# Shaping a minibinder against an actinomycete carrier domain

On a small helical protein, nonpolar side chains lie close to polar and charged ones. A binder must therefore bury greasy surface without stranding groups that need water or a hydrogen-bonding partner. This was the problem posed by a carrier domain-containing protein from Actinomycetes.

Target sequence: MAQDATARTDEITEKVTSFIRERFLDGDPQGELDETTPLLEWGVLNSLNTVVLLNYVRTDLGVTVPPRKINARDLKNIRNISEMIRKIAAESAA

Starting 70-residue minibinder: MPFDDEDQRREFRRLRRTARQILEIIEEIIAAYEANEGNLSPEDRRFLRELKEDKEELKSVIAFLDDALA

A model of the two together, with the target as the first chain:
Amino acid sequence: MAQDATARTDEITEKVTSFIRERFLDGDPQGELDETTPLLEWGVLNSLNTVVLLNYVRTDLGVTVPPRKINARDLKNIRNISEMIRKIAAESAA
Amino acid sequence: MPFDDEDQRREFRRLRRTARQILEIIEEIIAAYEANEGNLSPEDRRFLRELKEDKEELKSVIAFLDDALA
């Protein structure tokens, strides 16, 4: 049997990346976005964009990020964001 | 759906609900940052200031949507 839970976790990463690319970077025409791009330092995630992203994750991916976990370490780049979401999603699936 | 007036009204209701959810999140983050104000970096202080400005603008957007959907 295929591991559908793993495939959906990868899909979460893909959806977060696509959302950031299209919503905040106008499609990323310079090709600068990758998993390690420091989103806060480059200004890609400002205060409003951070909240908009977290609301998208809640409404479209079903993962609620507690306000107390909103900090620069977890929001630094797509890799850290995806790991945070994956951890919370695994707790919900349990 | 881009061609349907009923879809436009449904989109406005969705936007209003989303804006209210975002406003609630903004207010919770502001409260958390203010509770820890002595430990905020200069970047955190700028982030907090921007959130307060976003809060006021979002209130105006919600008021517009309330009027448009009345």

All structures were computed, and every verdict on binding was a prediction from scoring a modelled interface, not a measurement. Each design mutated the best binder so far, called the working design, and was compared with it. The starting binder had no reliable pose on the target.

## Design 1: I22L and D54Y

With I22L in helix 1 and D54Y in helix 2, the binder was inferior by the score. One mutation shifted a methyl branch and the other replaced a charge with a ring, but neither parent nor variant docked convincingly enough to explain the decline.

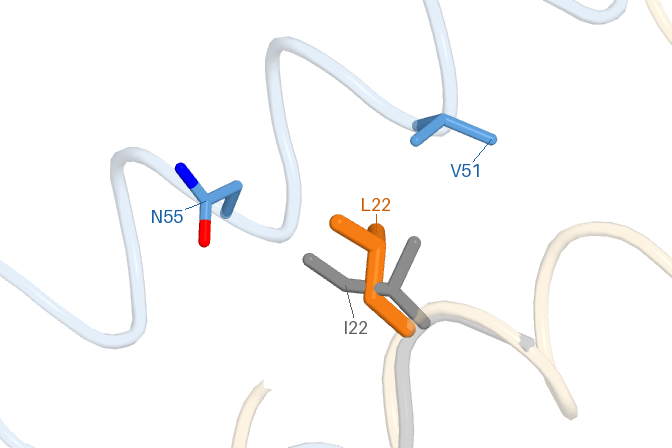
I22L near target Val51 and Asn55, with the old binder laid onto the new pose (old side chain gray, new orange, target blue). Here and below, any dashes link polar atoms that lie close in one sampled model; only those that persist from model to model count as bonds in the text.

## Design 2: Y33V

The modelled interface deteriorated with Y33V. Valine offered much less surface than the aromatic ring in helix 1, although without a dependable pose no lost contact could be identified.

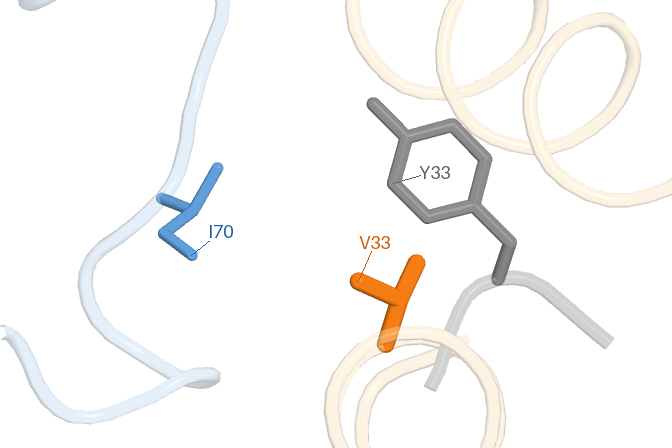
Y33V beside target Ile70.

## Design 3: I26T

I26T left the score essentially unchanged and was not kept. It made helix 1 more polar, and the binder's placement remained uncertain.

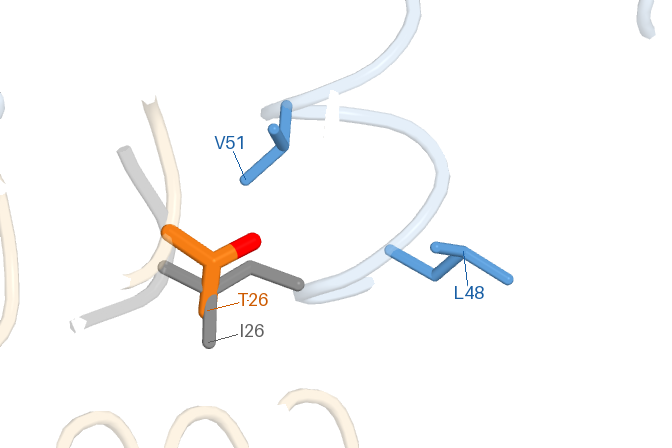
I26T with target Leu48 and Val51.

## Design 4: F47H

F47H proved inferior by the score. This put a smaller, polar ring in helix 2, and again no trustworthy pose emerged.

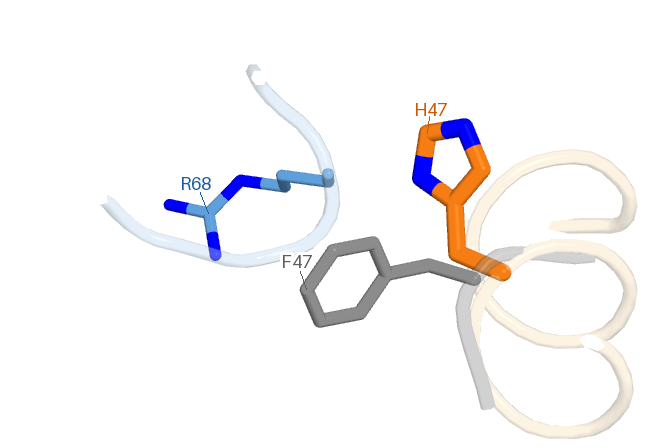
F47H and target Arg68, with the old binder laid onto the new pose.

## Design 5: F47N

When F47N was tried, the modelled interface deteriorated. Docking stayed unresolved, but two polar replacements now hinted that binder position 47 preferred a nonpolar side chain.

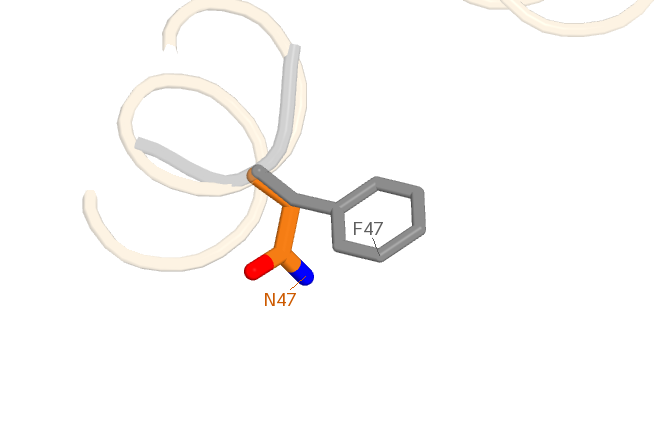
F47N, with the old binder laid onto the new pose and no target residue close enough to draw.

## Design 6: Y33F and D44M

Together, Y33F and D44M improved the modelled interface, and this became the working design. A credible pose appeared, with binder Phe33 in helix 1 against target Ile70 and binder Met44 in helix 2 against target Asn71. Removing a hydroxyl and a charge plausibly made this target loop easier to cover, though neither mutation could be credited alone.

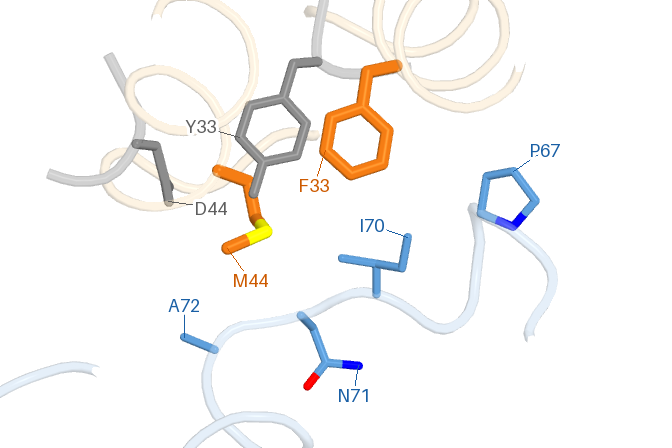
Y33F and D44M with target Pro67, Ile70, Asn71 and Ala72.

## Design 7: E50W

E50W was inferior by the score. Binder Glu50, in helix 2, had only grazed target Ser47, yet the pose became unreliable with tryptophan. A bulky ring may have been a poor neighbour for the small, polar serine.

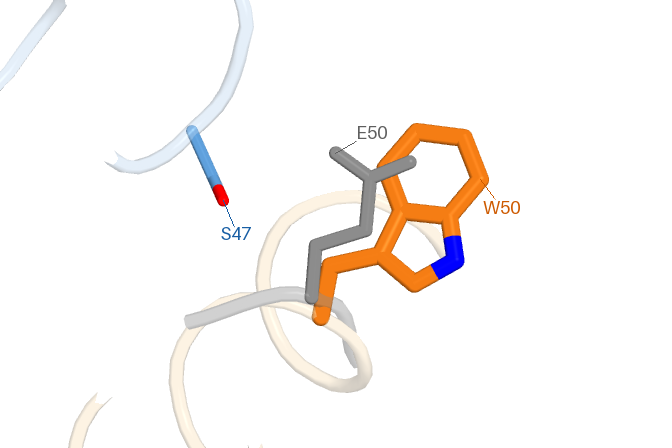
E50W next to target Ser47.

## Design 8: M44F

With M44F, the modelled interface deteriorated. Binder Met44 had rested on target Asn71, whereas phenylalanine left no settled pose. Nonpolar character alone seemed insufficient, perhaps because a rigid ring could not follow the loop as methionine did.

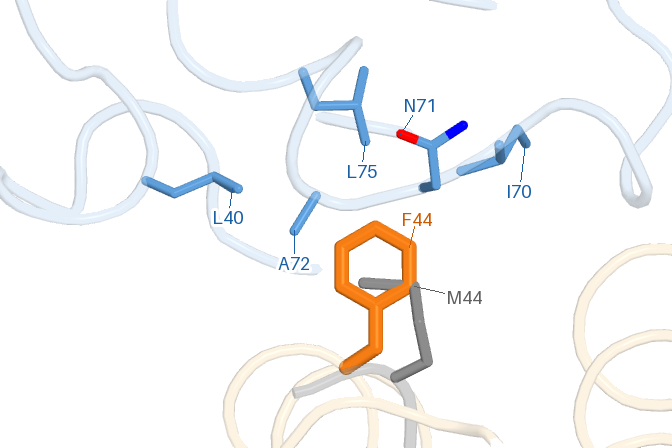
M44F among target Leu40, Ile70, Asn71, Ala72 and Leu75.

## Design 9: E24K and E28A

The pairing of E24K and E28A was far inferior by the score. These helix 1 glutamates had lightly touched target Arg58 and Pro67, respectively, and the variant had no secure placement. Repulsion between the new lysine and that arginine was one possible, untested cause.

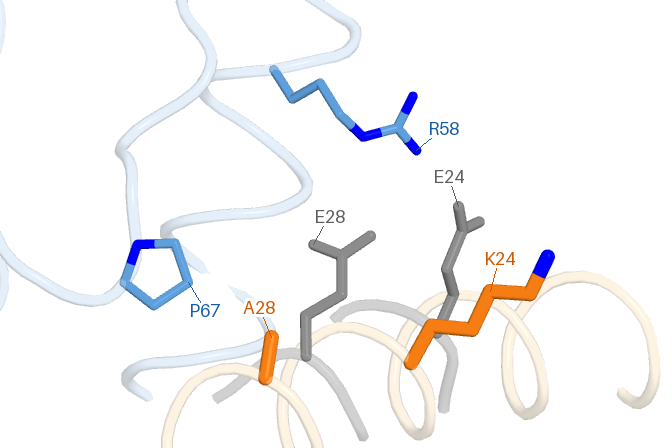
E24K and E28A with target Arg58 and Pro67.

## Design 10: I26K and E50I

Under I26K and E50I, the modelled interface deteriorated sharply. Binder Ile26 had packed against target Val51, while binder Glu50 brushed target Ser47. Placing a charge by the valine and a hydrocarbon by the serine may have mismatched both, and no clear pose survived.

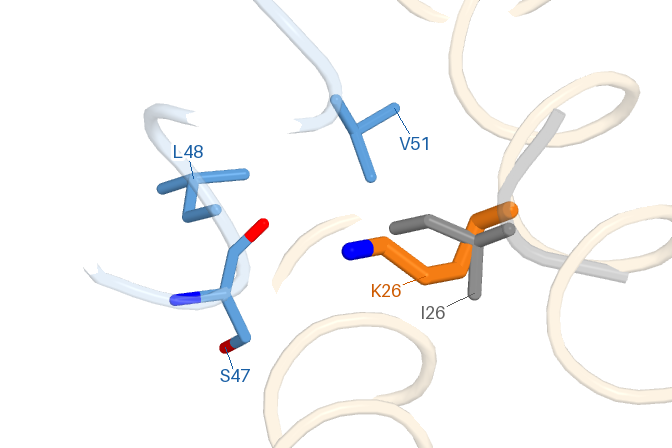
I26K with target Ser47, Leu48 and Val51, the variant laid onto the earlier pose.

## Design 11: E28K and E50N

Combining E28K with E50N gave a binder far inferior by the score. The glutamates' marginal contacts with target Pro67 and Ser47 hardly explained why docking became uncertain. As in Design 9, the binder had grown more positive, which may have disfavoured a site bearing arginines.

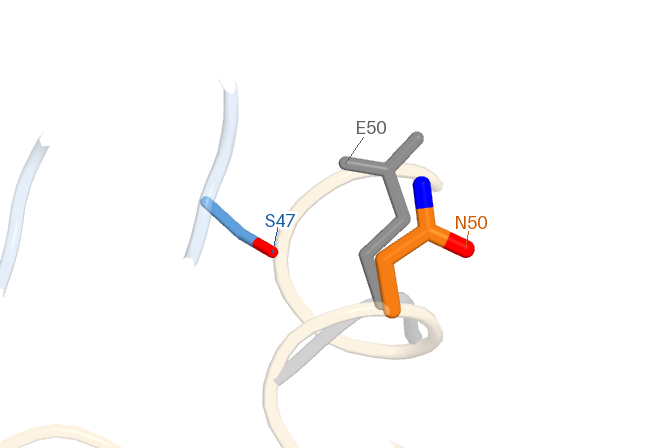
E50N near target Ser47, the variant laid onto the earlier pose.

## Design 12: M44D and E50S

The modelled interface deteriorated after M44D and E50S. Aspartate replaced the methionine lying on target Asn71, serine shortened the side chain reaching towards target Ser47, and the pose was no longer dependable. This fitted a role for binder Met44 without isolating it.

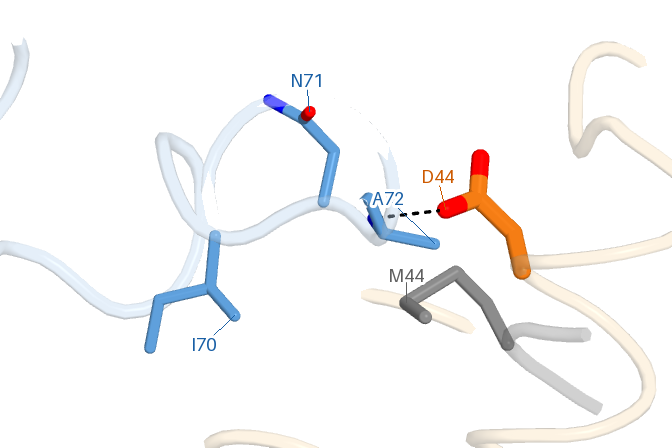
M44D with target Ile70, Asn71 and Ala72.

## Design 13: A32Y

A32Y was superior by the score and entered the working design. In helix 1, alanine had reached only target Pro67, whereas tyrosine covered both Pro67 and Arg68, whose ring and long side chain can suit an aromatic face. Target Arg58 also gained a hydrogen bond from the backbone of binder Gln21 and a salt bridge with binder Glu24, so the benefit may have extended along the helix.

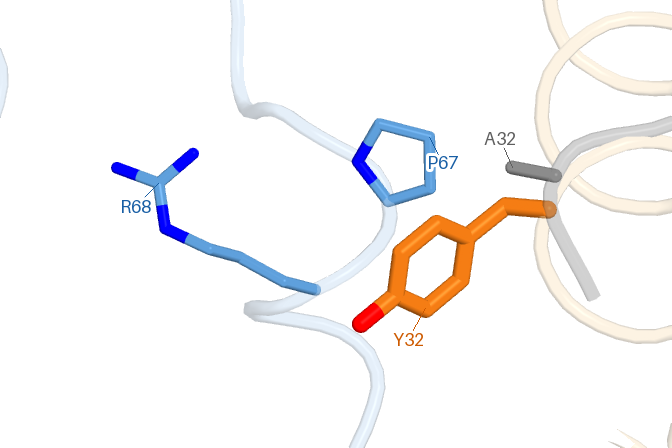
A32Y beside target Pro67 and Arg68.

## Design 14: F3L and R20K

F3L and R20K made no appreciable difference to the score and were set aside. Neither binder position, in the N-terminal loop and helix 1 respectively, held a lasting target contact before or after.

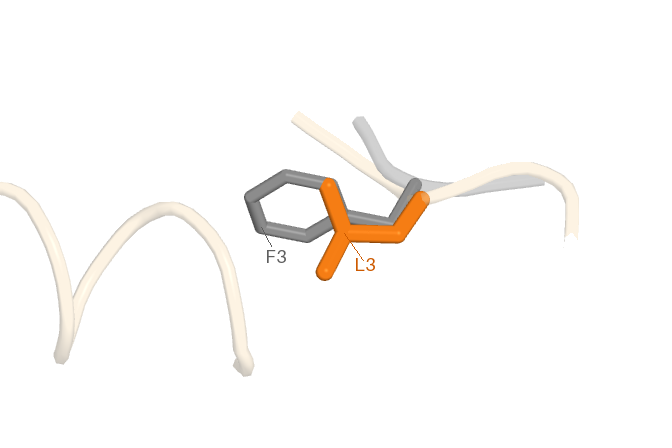
F3L, with no target residue close enough to draw.

## Design 15: I25L

I25L improved the modelled interface and was retained. In helix 1, isoleucine had met target Val51, Asn55 and Arg58; leucine kept the first two and exchanged Arg58 for Leu54. Branching farther from the backbone apparently suited this nonpolar patch, even though binder Ile22 left target Val51 and the Glu24 salt bridge to target Arg58 disappeared.

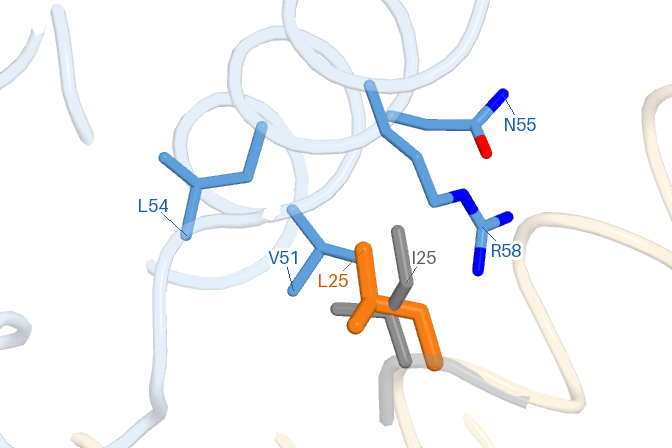
I25L with target Val51, Leu54, Asn55 and Arg58.

## Design 16: I29M

By the score, I29M was inferior. Binder Ile29, in helix 1, had lain against target Pro67 and Ile70, and methionine kept both while adding Val51. The contacts did not explain the decline, although ordering a more flexible side chain may have carried a cost.

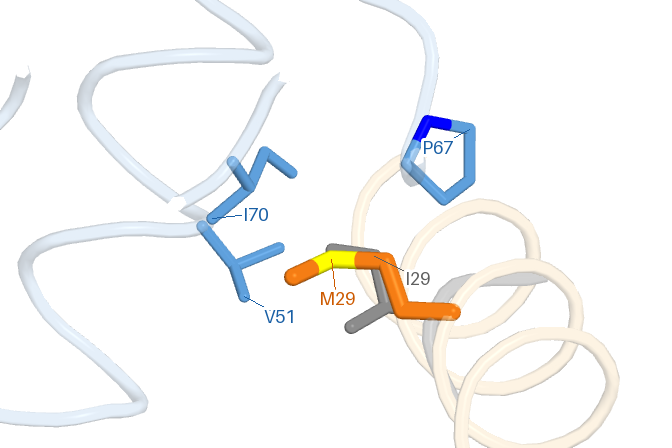
I29M with target Val51, Pro67 and Ile70.

## Design 17: L25I and E50K

With L25I and E50K, the modelled interface deteriorated markedly. Binder position 25 traded target Leu54 back for Arg58, binder Ile22 regained target Val51, and binder Ile29 lost target Pro67. Binder Lys50, like the glutamate, only skimmed target Ser47. The loss exceeded the gain in Design 15, suggesting that the charge reversal also contributed.

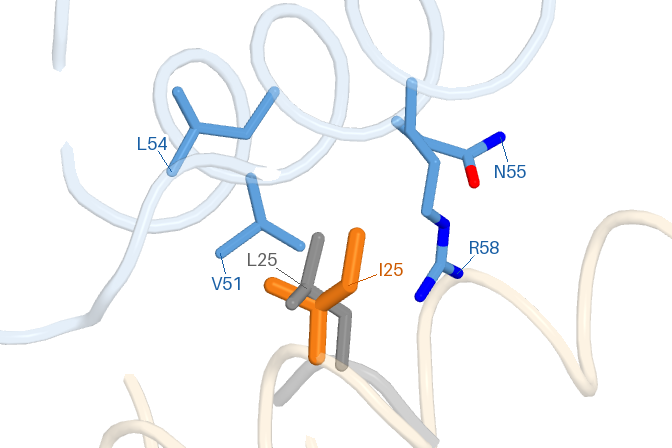
L25I with target Val51, Leu54, Asn55 and Arg58.

## Design 18: E37Y and F47M

The variant carrying E37Y and F47M was superior by the score and became the working design. Binder position 37, in helix 1, made no persistent target contact either way. Binder Met47 kept phenylalanine's partners, target Ser47, Thr50 and Ile70. Binder Glu50 now packed against and hydrogen-bonded to target Ser47, while binder Asp54 lost hydrogen bonds to that serine and the target Leu48 backbone. Methionine's flexibility may have allowed this rearrangement, but the two mutations were never separated.

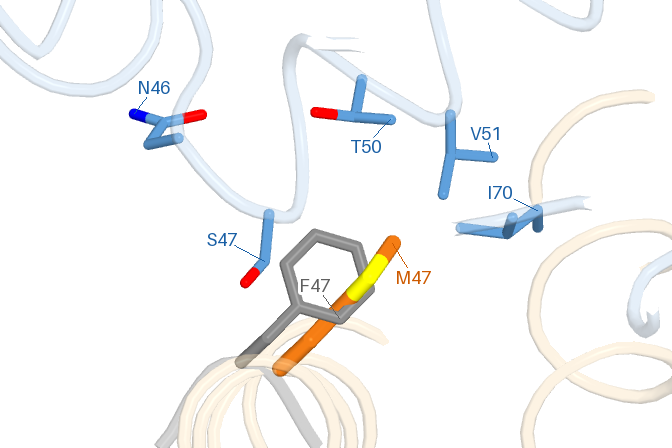
F47M with target Asn46, Ser47, Thr50, Val51 and Ile70.

## The resulting complex

Design 18 was the best overall, carrying I25L, A32Y, Y33F, E37Y, D44M and F47M. It was far superior to the start by the score, and its interface was predicted with confidence.

Final sequence: MPFDDEDQRREFRRLRRTARQILELIEEIIAYFEANYGNLSPEMRRMLRELKEDKEELKSVIAFLDDALA

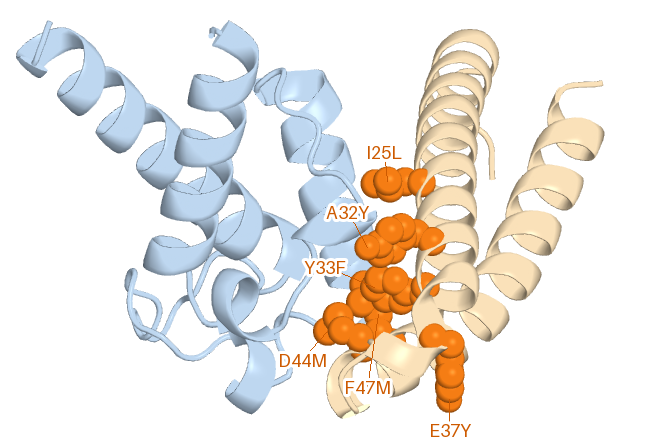
The final complex, with the target pale blue, the binder pale orange and mutated side chains as orange spheres.

## What the target asked of a binder

The predictions favoured a largely nonpolar face spanning two binder helices. In helix 1, Leu25 and Ile26 covered the patch around target Val51, Ile29 bridged target Pro67 and Ile70, and aromatic Tyr32 and Phe33 lay on target Pro67–Arg68 and Ile70, respectively. In helix 2, flexible Met44 met target Ile70 and Asn71, Met47 spanned target Ser47, Thr50 and Ile70, and Leu51 met target Ser47 and Val51. Polar partners completed the interface, with binder Gln21 hydrogen-bonding to target Asn55 and binder Glu50 to target Ser47.

The models disfavoured methionine at binder position 29, phenylalanine at 44 and, in the starting background, valine at 33 or polar residues at 47. They also argued for keeping binder Glu24, Glu28 and Glu50 and against adding lysine on the binding face, although most of that evidence came from paired mutations.